Design review of a minibinder against a MafI family immunity protein

The binder covers a largely helical surface of a MafI family immunity protein from Rathayibacter, where acidic side chains lie among tyrosines, arginines and a few aliphatic residues.

Target sequence: MDKKLQALREQQLSDLLERTIGMMNPDQAQRVTDYLDHGEYALCLDQLAYELSEIDEPLPTNVIQTIVSLGTTMGLDPRSWQVLRSE

Starting minibinder, 93 residues: EEARRRRRRARRRNLTPGERYAELGLEELDQQYREWIYNNPPSVGSPDVRELVQAFKRNRKKLRESDDLDEAFELIRRLERIIAELEAFAARQ

Structure prediction before any mutation:
């Protein structure tokens, strides 16, 4: 992967994690950050969407919009975020 | 997928037999559960589905924490039954 693209993905996912880490317990957050730490950006996003789907509350619309945008750009299966409930 | 297998191999070098069995079963069953969730959107809700989901989550947590082979065996069996019930619910829709 191009170093510029890698840095962009790190920034995008780190920013998204910052906005969402308080919604997850430490074990959930660790499973997501393990992917980011190993440069597995698509798996990181997929895992994040999964861990957020286990929350019984609706998510902020801008979080879901960011997940959809990144997931589309990375070519993720849309089912990863279709389970998420928006405010 | 490749990275998930690589990480799993690294962790397995340090696990007890019970922990290894639990990790393998957890990986397979959680993937089956994710697939079911992806195919059955949260908007399709009934009390029975919610109860099965909560039961899955409770037993998944126990399996994640298990280091006992007999306990892991029983927890995996229990999770398999819960998934089968989820699949039966979806088949009735």
């Amino acid at each position: 992967m191009d170093k510029k693209l890698q840095a962009l993905r790190e920034q995008q996912l780190s920013d998204l994690l910052e906005r969402t880490i308080g919604m997850m317990n430490p074990d959930q957050a660790q499973r997501v950050t393990d992917y980011l730490d190993h440069g597995e950006y698509a798996l990181c996003l997929d895992q994040l969407a999964y861990e957020l789907s286990e929350i019984d509350e609706p998510l902020p619309t801008n979080v879901i919009q960011t997940i959809v945008s990144l997931g589309t750009t990375m070519g993720l299966d849309p089912r990863s975020w279709q389970v998420l409930r928006s405010e | 997928e490749e990275a998930r297998r690589r990480r799993r191999r690294a962790r397995r070098r340090n696990l007890t037999p019970g922990e290894r069995y639990a990790e393998l079963g957890l990986e397979e069953l959680d993937q089956q559960y994710r697939e079911w969730i992806y195919n059955n959107p949260p908007s399709v809700g009934s009390p029975d589905v919610r109860e099965l989901v909560q039961a899955f989550k409770r037993n998944r947590k126990k399996l994640r924490e298990s280091d006992d082979l007999d306990e892991a065996f029983e927890l995996i069996r229990r999770l398999e039954r819960i998934i089968a019930e989820l699949e039966a619910f979806a088949a009735r829709q």

All structures and binding effects described here are computed, not measured. Each candidate is compared with the parent sequence, the best design up to that point. Residues belong to the binder unless marked as the target's.

1. The binder is changed by S46D/K57R. Loop residue Ser46 has no steady contact, while Lys57 in helix 3 rests against target Glu54 and hydrogen-bonds to its backbone. Predicted binding is enhanced, and this becomes the parent sequence. The pose shifts, and Arg57 stays against target Glu54 while forming a salt bridge with target Asp56. Asp46 finds no partner, so arginine's reach across the acidic patch is the likelier explanation, though neither substitution is tested alone.

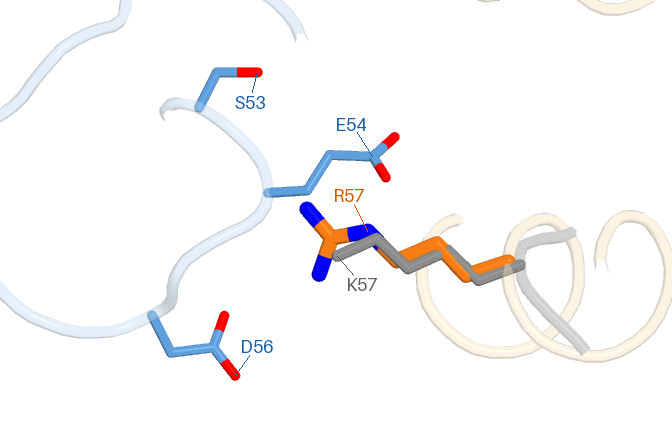
K57R beside target Ser53, Glu54 and Asp56, with the old side chain gray, the new one orange and target residues blue. These views use one predicted model apiece and draw its polar contacts as dashes; the text goes by what most predictions agree on, which may be fewer bonds.

2. R34Y/E35Q/R64D alters three charged residues. In helix 2, Arg34 contacts target Asp46, Gln47 and Tyr50, and Glu35 pairs with target Arg79; in helix 3, Arg64 lies against the like-charged target Arg31. With these substitutions, the binder is expected to bind far less avidly. No reliable pose emerges, plausibly because two salt bridges disappear together.

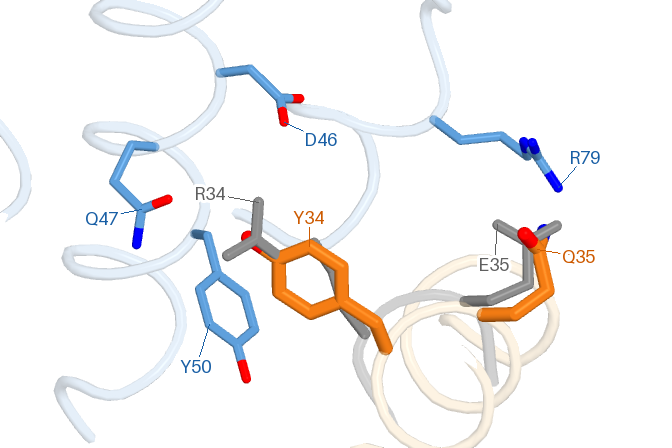
R34Y/E35Q on the parent's pose, with target Asp46, Gln47, Tyr50 and Arg79.

3. E35R/R64I reverses the charge paired with target Arg79 and replaces the arginine beside target Arg31. As a result, predicted affinity decreases sharply. The binder cannot be placed with confidence. Repulsion between Arg35 and target Arg79 may contribute.

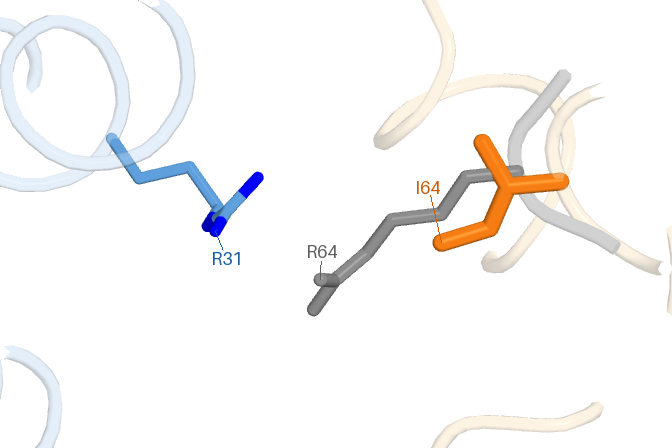
R64I on the parent's pose, with target Arg31.

4. N39D/R64Y replaces Asn39, which hydrogen-bonds from helix 2 to target Arg79, and Arg64, next to target Arg31. When the pair enters the parent sequence, modelled binding is greatly weakened. Aspartate might seem a good partner for arginine, and without a dependable pose the loss remains unexplained.

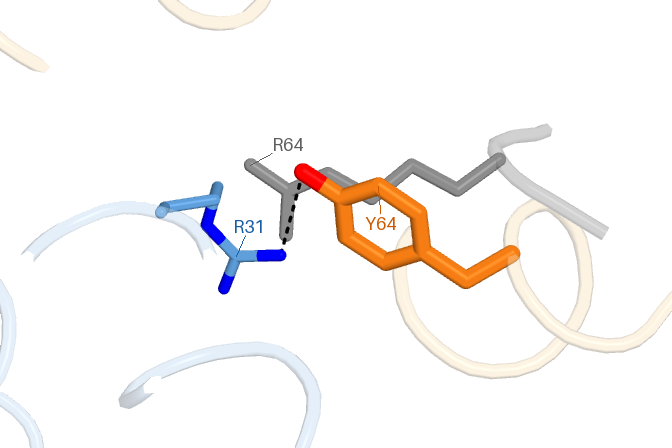
R64Y beside target Arg31.

5. The binder is changed by R34Y/R64F, putting aromatic rings in place of the arginines at target Asp46 and Arg31. Severe impairment of predicted binding follows. The pose is uncertain, but tyrosine cannot reproduce the salt bridge of Arg34, which may be part of the cost.

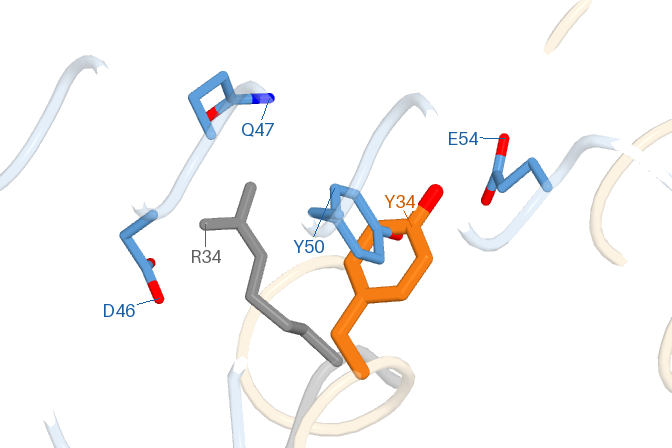
R34Y on the parent's pose, with target Asp46, Gln47, Tyr50 and Glu54.

6. D30K/Y38P affects helix 2, where Asp30 hydrogen-bonds to target Tyr50, and Tyr38 bonds to target Asp46 while leaning on target Arg79 and Ser80. With this pair, the binder is expected to bind much less avidly. No clear placement results. Proline removes the ring and probably disturbs the helix, although the charge reversal could also matter.

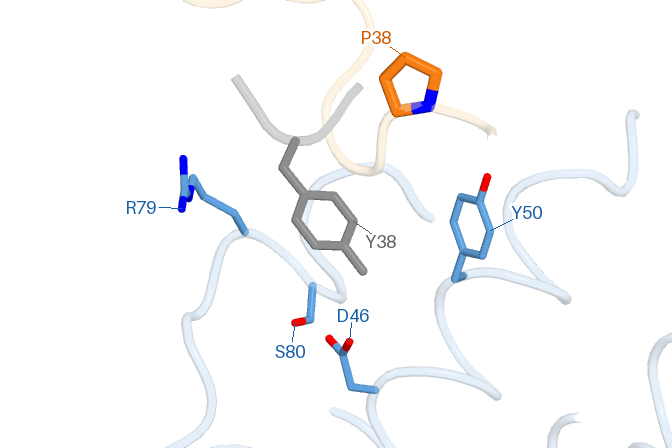
Y38P on the parent's pose, with target Asp46, Tyr50, Arg79 and Ser80.

7. D30E/R64Y lengthens the acid touching target Tyr50 and replaces the arginine near target Arg31. Computed affinity decreases steeply as a result. There is no trustworthy pose to inspect. Suspicion falls on the less conservative R64Y, shared with candidate 4, but its effect is not isolated.

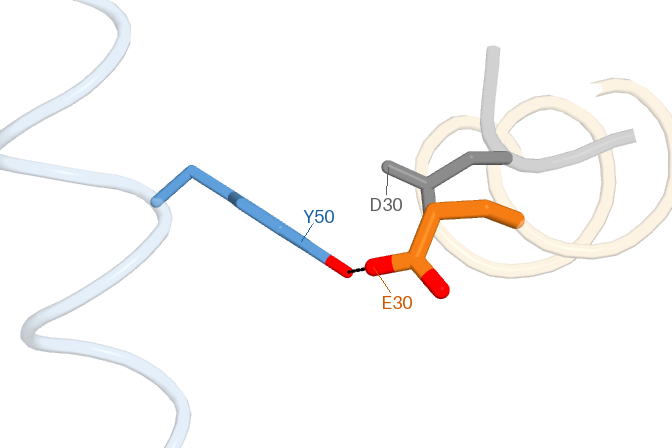
D30E beside target Tyr50.

8. D30L/I37V/Y38E replaces Asp30 at target Tyr50, Ile37, which only grazes target Val83, and Tyr38 at target Asp46. When these are introduced, predicted binding is greatly weakened. The pose is unresolved. Leucine's side chain cannot hydrogen-bond, and Glu38 would probably face repulsion from target Asp46.

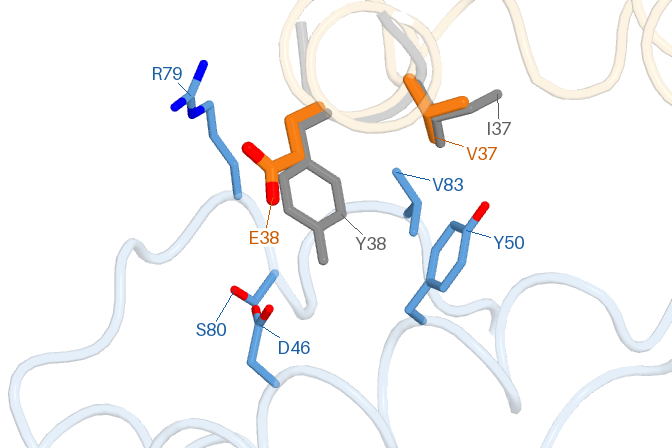
I37V/Y38E on the parent's pose, with target Asp46, Tyr50, Arg79, Ser80 and Val83.

9. The binder is changed by E35D/Y38F, shortening the acid paired with target Arg79 and removing the hydroxyl bonded to target Asp46. What follows is a large predicted impairment. No convincing pose remains, suggesting that one or both polar contacts need exact reach and geometry.

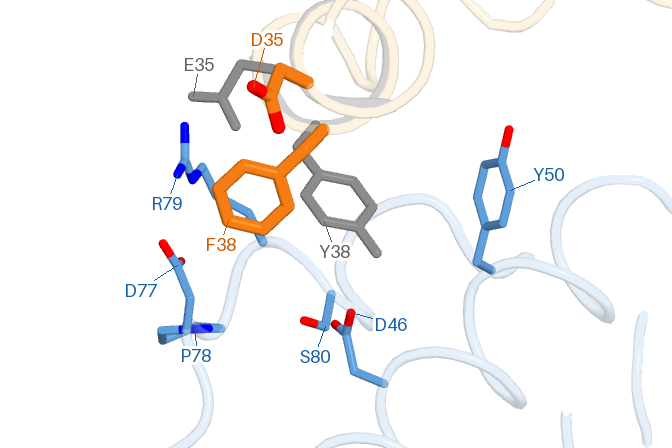
E35D/Y38F on the parent's pose, with target residues including Asp46, Arg79 and Ser80.

10. A10F/D30E/I37K replaces Ala10 in helix 1, which has no stable contact, Asp30 at target Tyr50, and Ile37 at the edge of target Val83. With these substitutions, the binder is expected to bind more avidly, and all three are carried forward. In a shifted pose, Lys37 hydrogen-bonds to the side chain and backbone of target Ser53 and forms a salt bridge with target Glu54, which Tyr33 now also engages. Glu30 keeps its hold on target Tyr50, Phe10 has no steady partner, and Tyr38 and Asn39 lose hydrogen bonds. Lysine seems to suit this polar site better than isoleucine, though the gain belongs to the set.

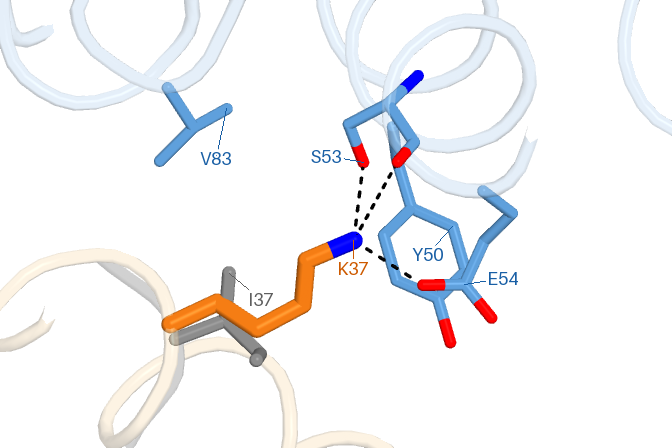
I37K among target Tyr50, Ser53, Glu54 and Val83.

11. Y33V/Q54Y replaces Tyr33, which lies against target Tyr50 and Glu54 and hydrogen-bonds to the latter, and Gln54 in helix 3, which brushes target Asp56. As a result, modelled affinity falls sharply. The binder has no reliable placement. Valine probably cannot fill the ring's space, and the added bulk of Tyr54 may also interfere.

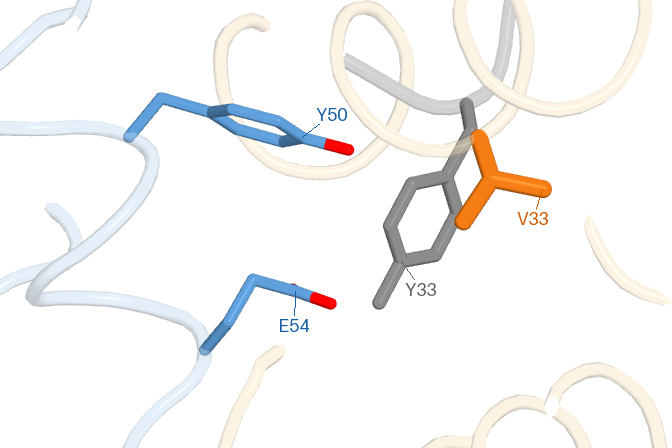
Y33V on the parent's pose, with target Tyr50 and Glu54.

12. P42G/G45D alters the loop after helix 2, where Pro42 rests on target Val83 and Arg85 and Gly45 makes no lasting contact. When the pair is introduced, predicted binding improves, giving a new parent sequence. Both new residues only skim target Arg85. Elsewhere, Pro41 meets target Gln82, Arg7 meets target Tyr35, and Asn39 regains its bond to target Arg79. The benefit may be indirect, with a reshaped loop letting other residues settle.

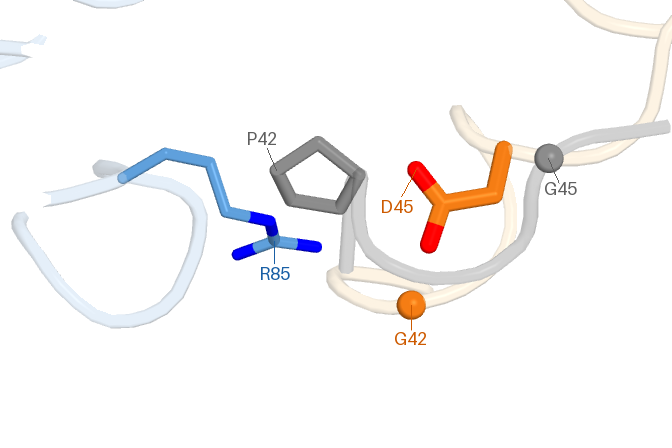
P42G/G45D near target Arg85, with the old binder laid onto the new pose.

13. The binder is changed by R34L/K37L, replacing the basic residues paired with target Asp46 and Glu54. Impairment of predicted binding follows. In a different pose, Leu34 sits against target Ala42 and Leu43, while Leu37 has no steady contact. The hydrophobic packing apparently does not repay the lost salt bridges and hydrogen bonds.

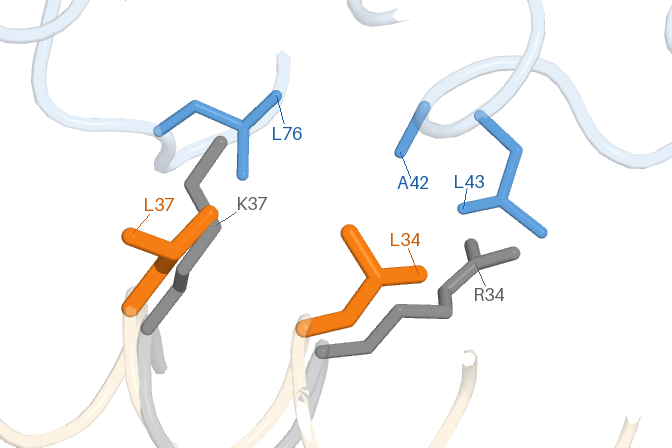
R34L/K37L with target Ala42, Leu43 and Leu76, the old binder laid onto the new pose.

14. R34K/R64Y replaces the arginine at target Asp46, Gln47 and Tyr50 and the one near target Arg31. With this pair, the binder is expected to bind far less avidly. Yet Lys34 keeps the same partners, and Tyr64 touches target Asp27 and hydrogen-bonds to target Arg31. The cost may lie in the shifted pose, which parts Arg6 and Arg7 from target Glu40, Leu43 and Tyr35 and brings Glu30 near the like-charged target Glu51.

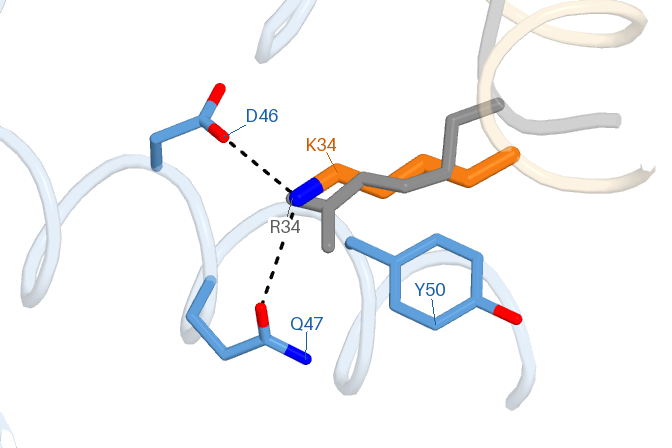
R34K with target Asp46, Gln47 and Tyr50.

15. L52R/E65H changes two helix 3 residues that have no steady contact with the target. As a result, computed affinity decreases. Arg52 finds no partner, His65 just reaches target Asp27, and Arg7 and Pro41 lose their packing on target Tyr35 and Gln82. Local contacts do not explain this, though losing leucine might disturb the binder's own fold.

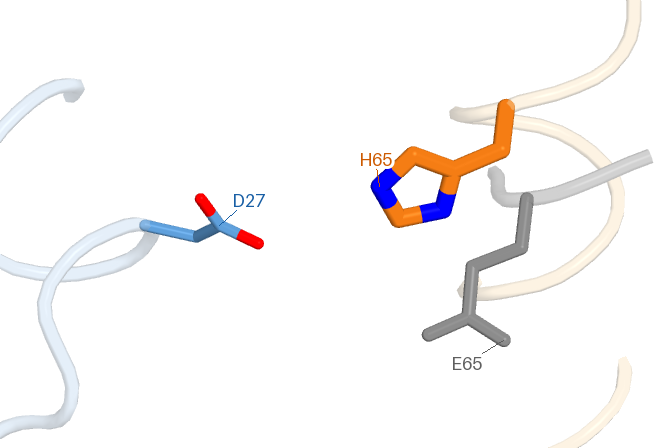
E65H beside target Asp27.

16. E30I/D45P/R60E replaces Glu30 at target Tyr50, Asp45 near target Arg85, and Arg60, which links helix 3 to target Tyr50 and Glu54. When these enter the parent sequence, predicted binding is greatly weakened. Ile30 and Glu60 still touch target Tyr50, but the hydrogen bond from position 30 and the salt bridge from position 60 are gone. The pose shifts, and helix 1 loses contacts while others form elsewhere. Placing an acid near target Glu54 is a plausible contributor.

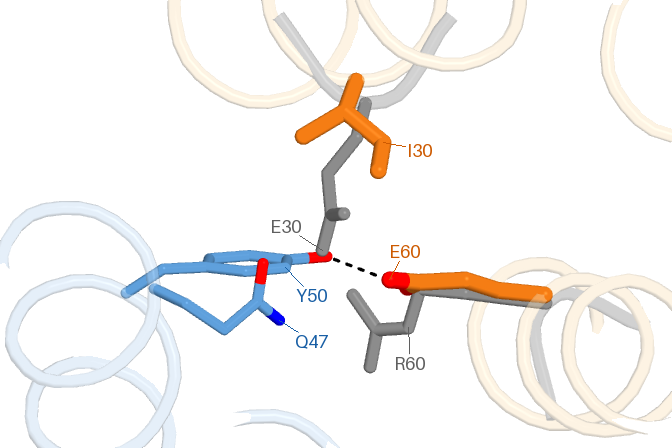
E30I/R60E with target Gln47 and Tyr50, the old binder laid onto the new pose.

17. The binder is changed by K37R/Y38R/R64D. Lys37 holds target Ser53 and Glu54, Tyr38 spans target Asp46, Arg79 and Ser80, and Arg64 neighbours target Arg31. Severe impairment is predicted to follow. In a different pose, Arg37, Arg38 and Asp64 form salt bridges with target Asp46, Glu40 and Arg31, respectively. These new pairs seem a poor exchange for the network they displace.

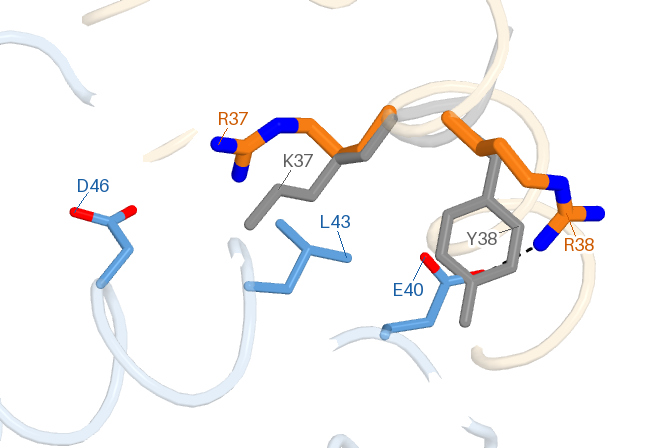
K37R/Y38R with target Glu40, Leu43 and Asp46, the old binder laid onto the new pose.

The best design is candidate 12, which carries A10F/D30E/I37K/P42G/G45D/S46D/K57R. It is predicted to bind far better than the starting design, with a confidently modelled interface.

Final sequence: EEARRRRRRFRRRNLTPGERYAELGLEELEQQYREWKYNNPGSVDDPDVRELVQAFRRNRKKLRESDDLDEAFELIRRLERIIAELEAFAARQ

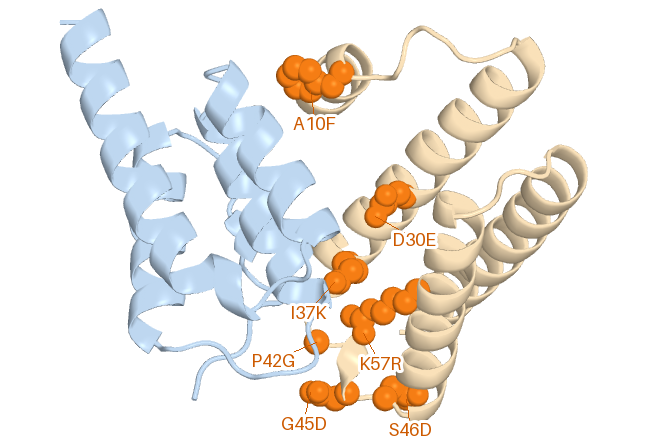
The final complex, with the target pale blue, the binder pale orange and side chains that differ from the start as orange spheres.

The predictions favor a binder that meets the target's acids with long basic side chains: Arg34 at target Asp46, Lys37 and Arg60 at target Glu54, and Arg57 across target Glu54 and Asp56. Around target Tyr50, they favor an acid at binder position 30 and tyrosine at 33. Tyr38 and Asn39 supply a hydroxyl-bearing ring and a neutral amide toward target Asp46 and Arg79. At the edges of the final model, Arg6 and Arg7 pair with target Glu40 and Asp46, Phe10 now rests on target Tyr35, His38 and Glu40, and Pro41 and Val44 cover target Val83.

The predictions disfavor trading the central polar contacts for aliphatic side chains, reversing the charge of Arg60, or replacing Tyr33 or Tyr38. Every candidate that alters Glu35 or Arg64 also fares far worse, even though Arg64 sits beside a like charge. Because substitutions always come in groups, these preferences for individual positions remain inferences.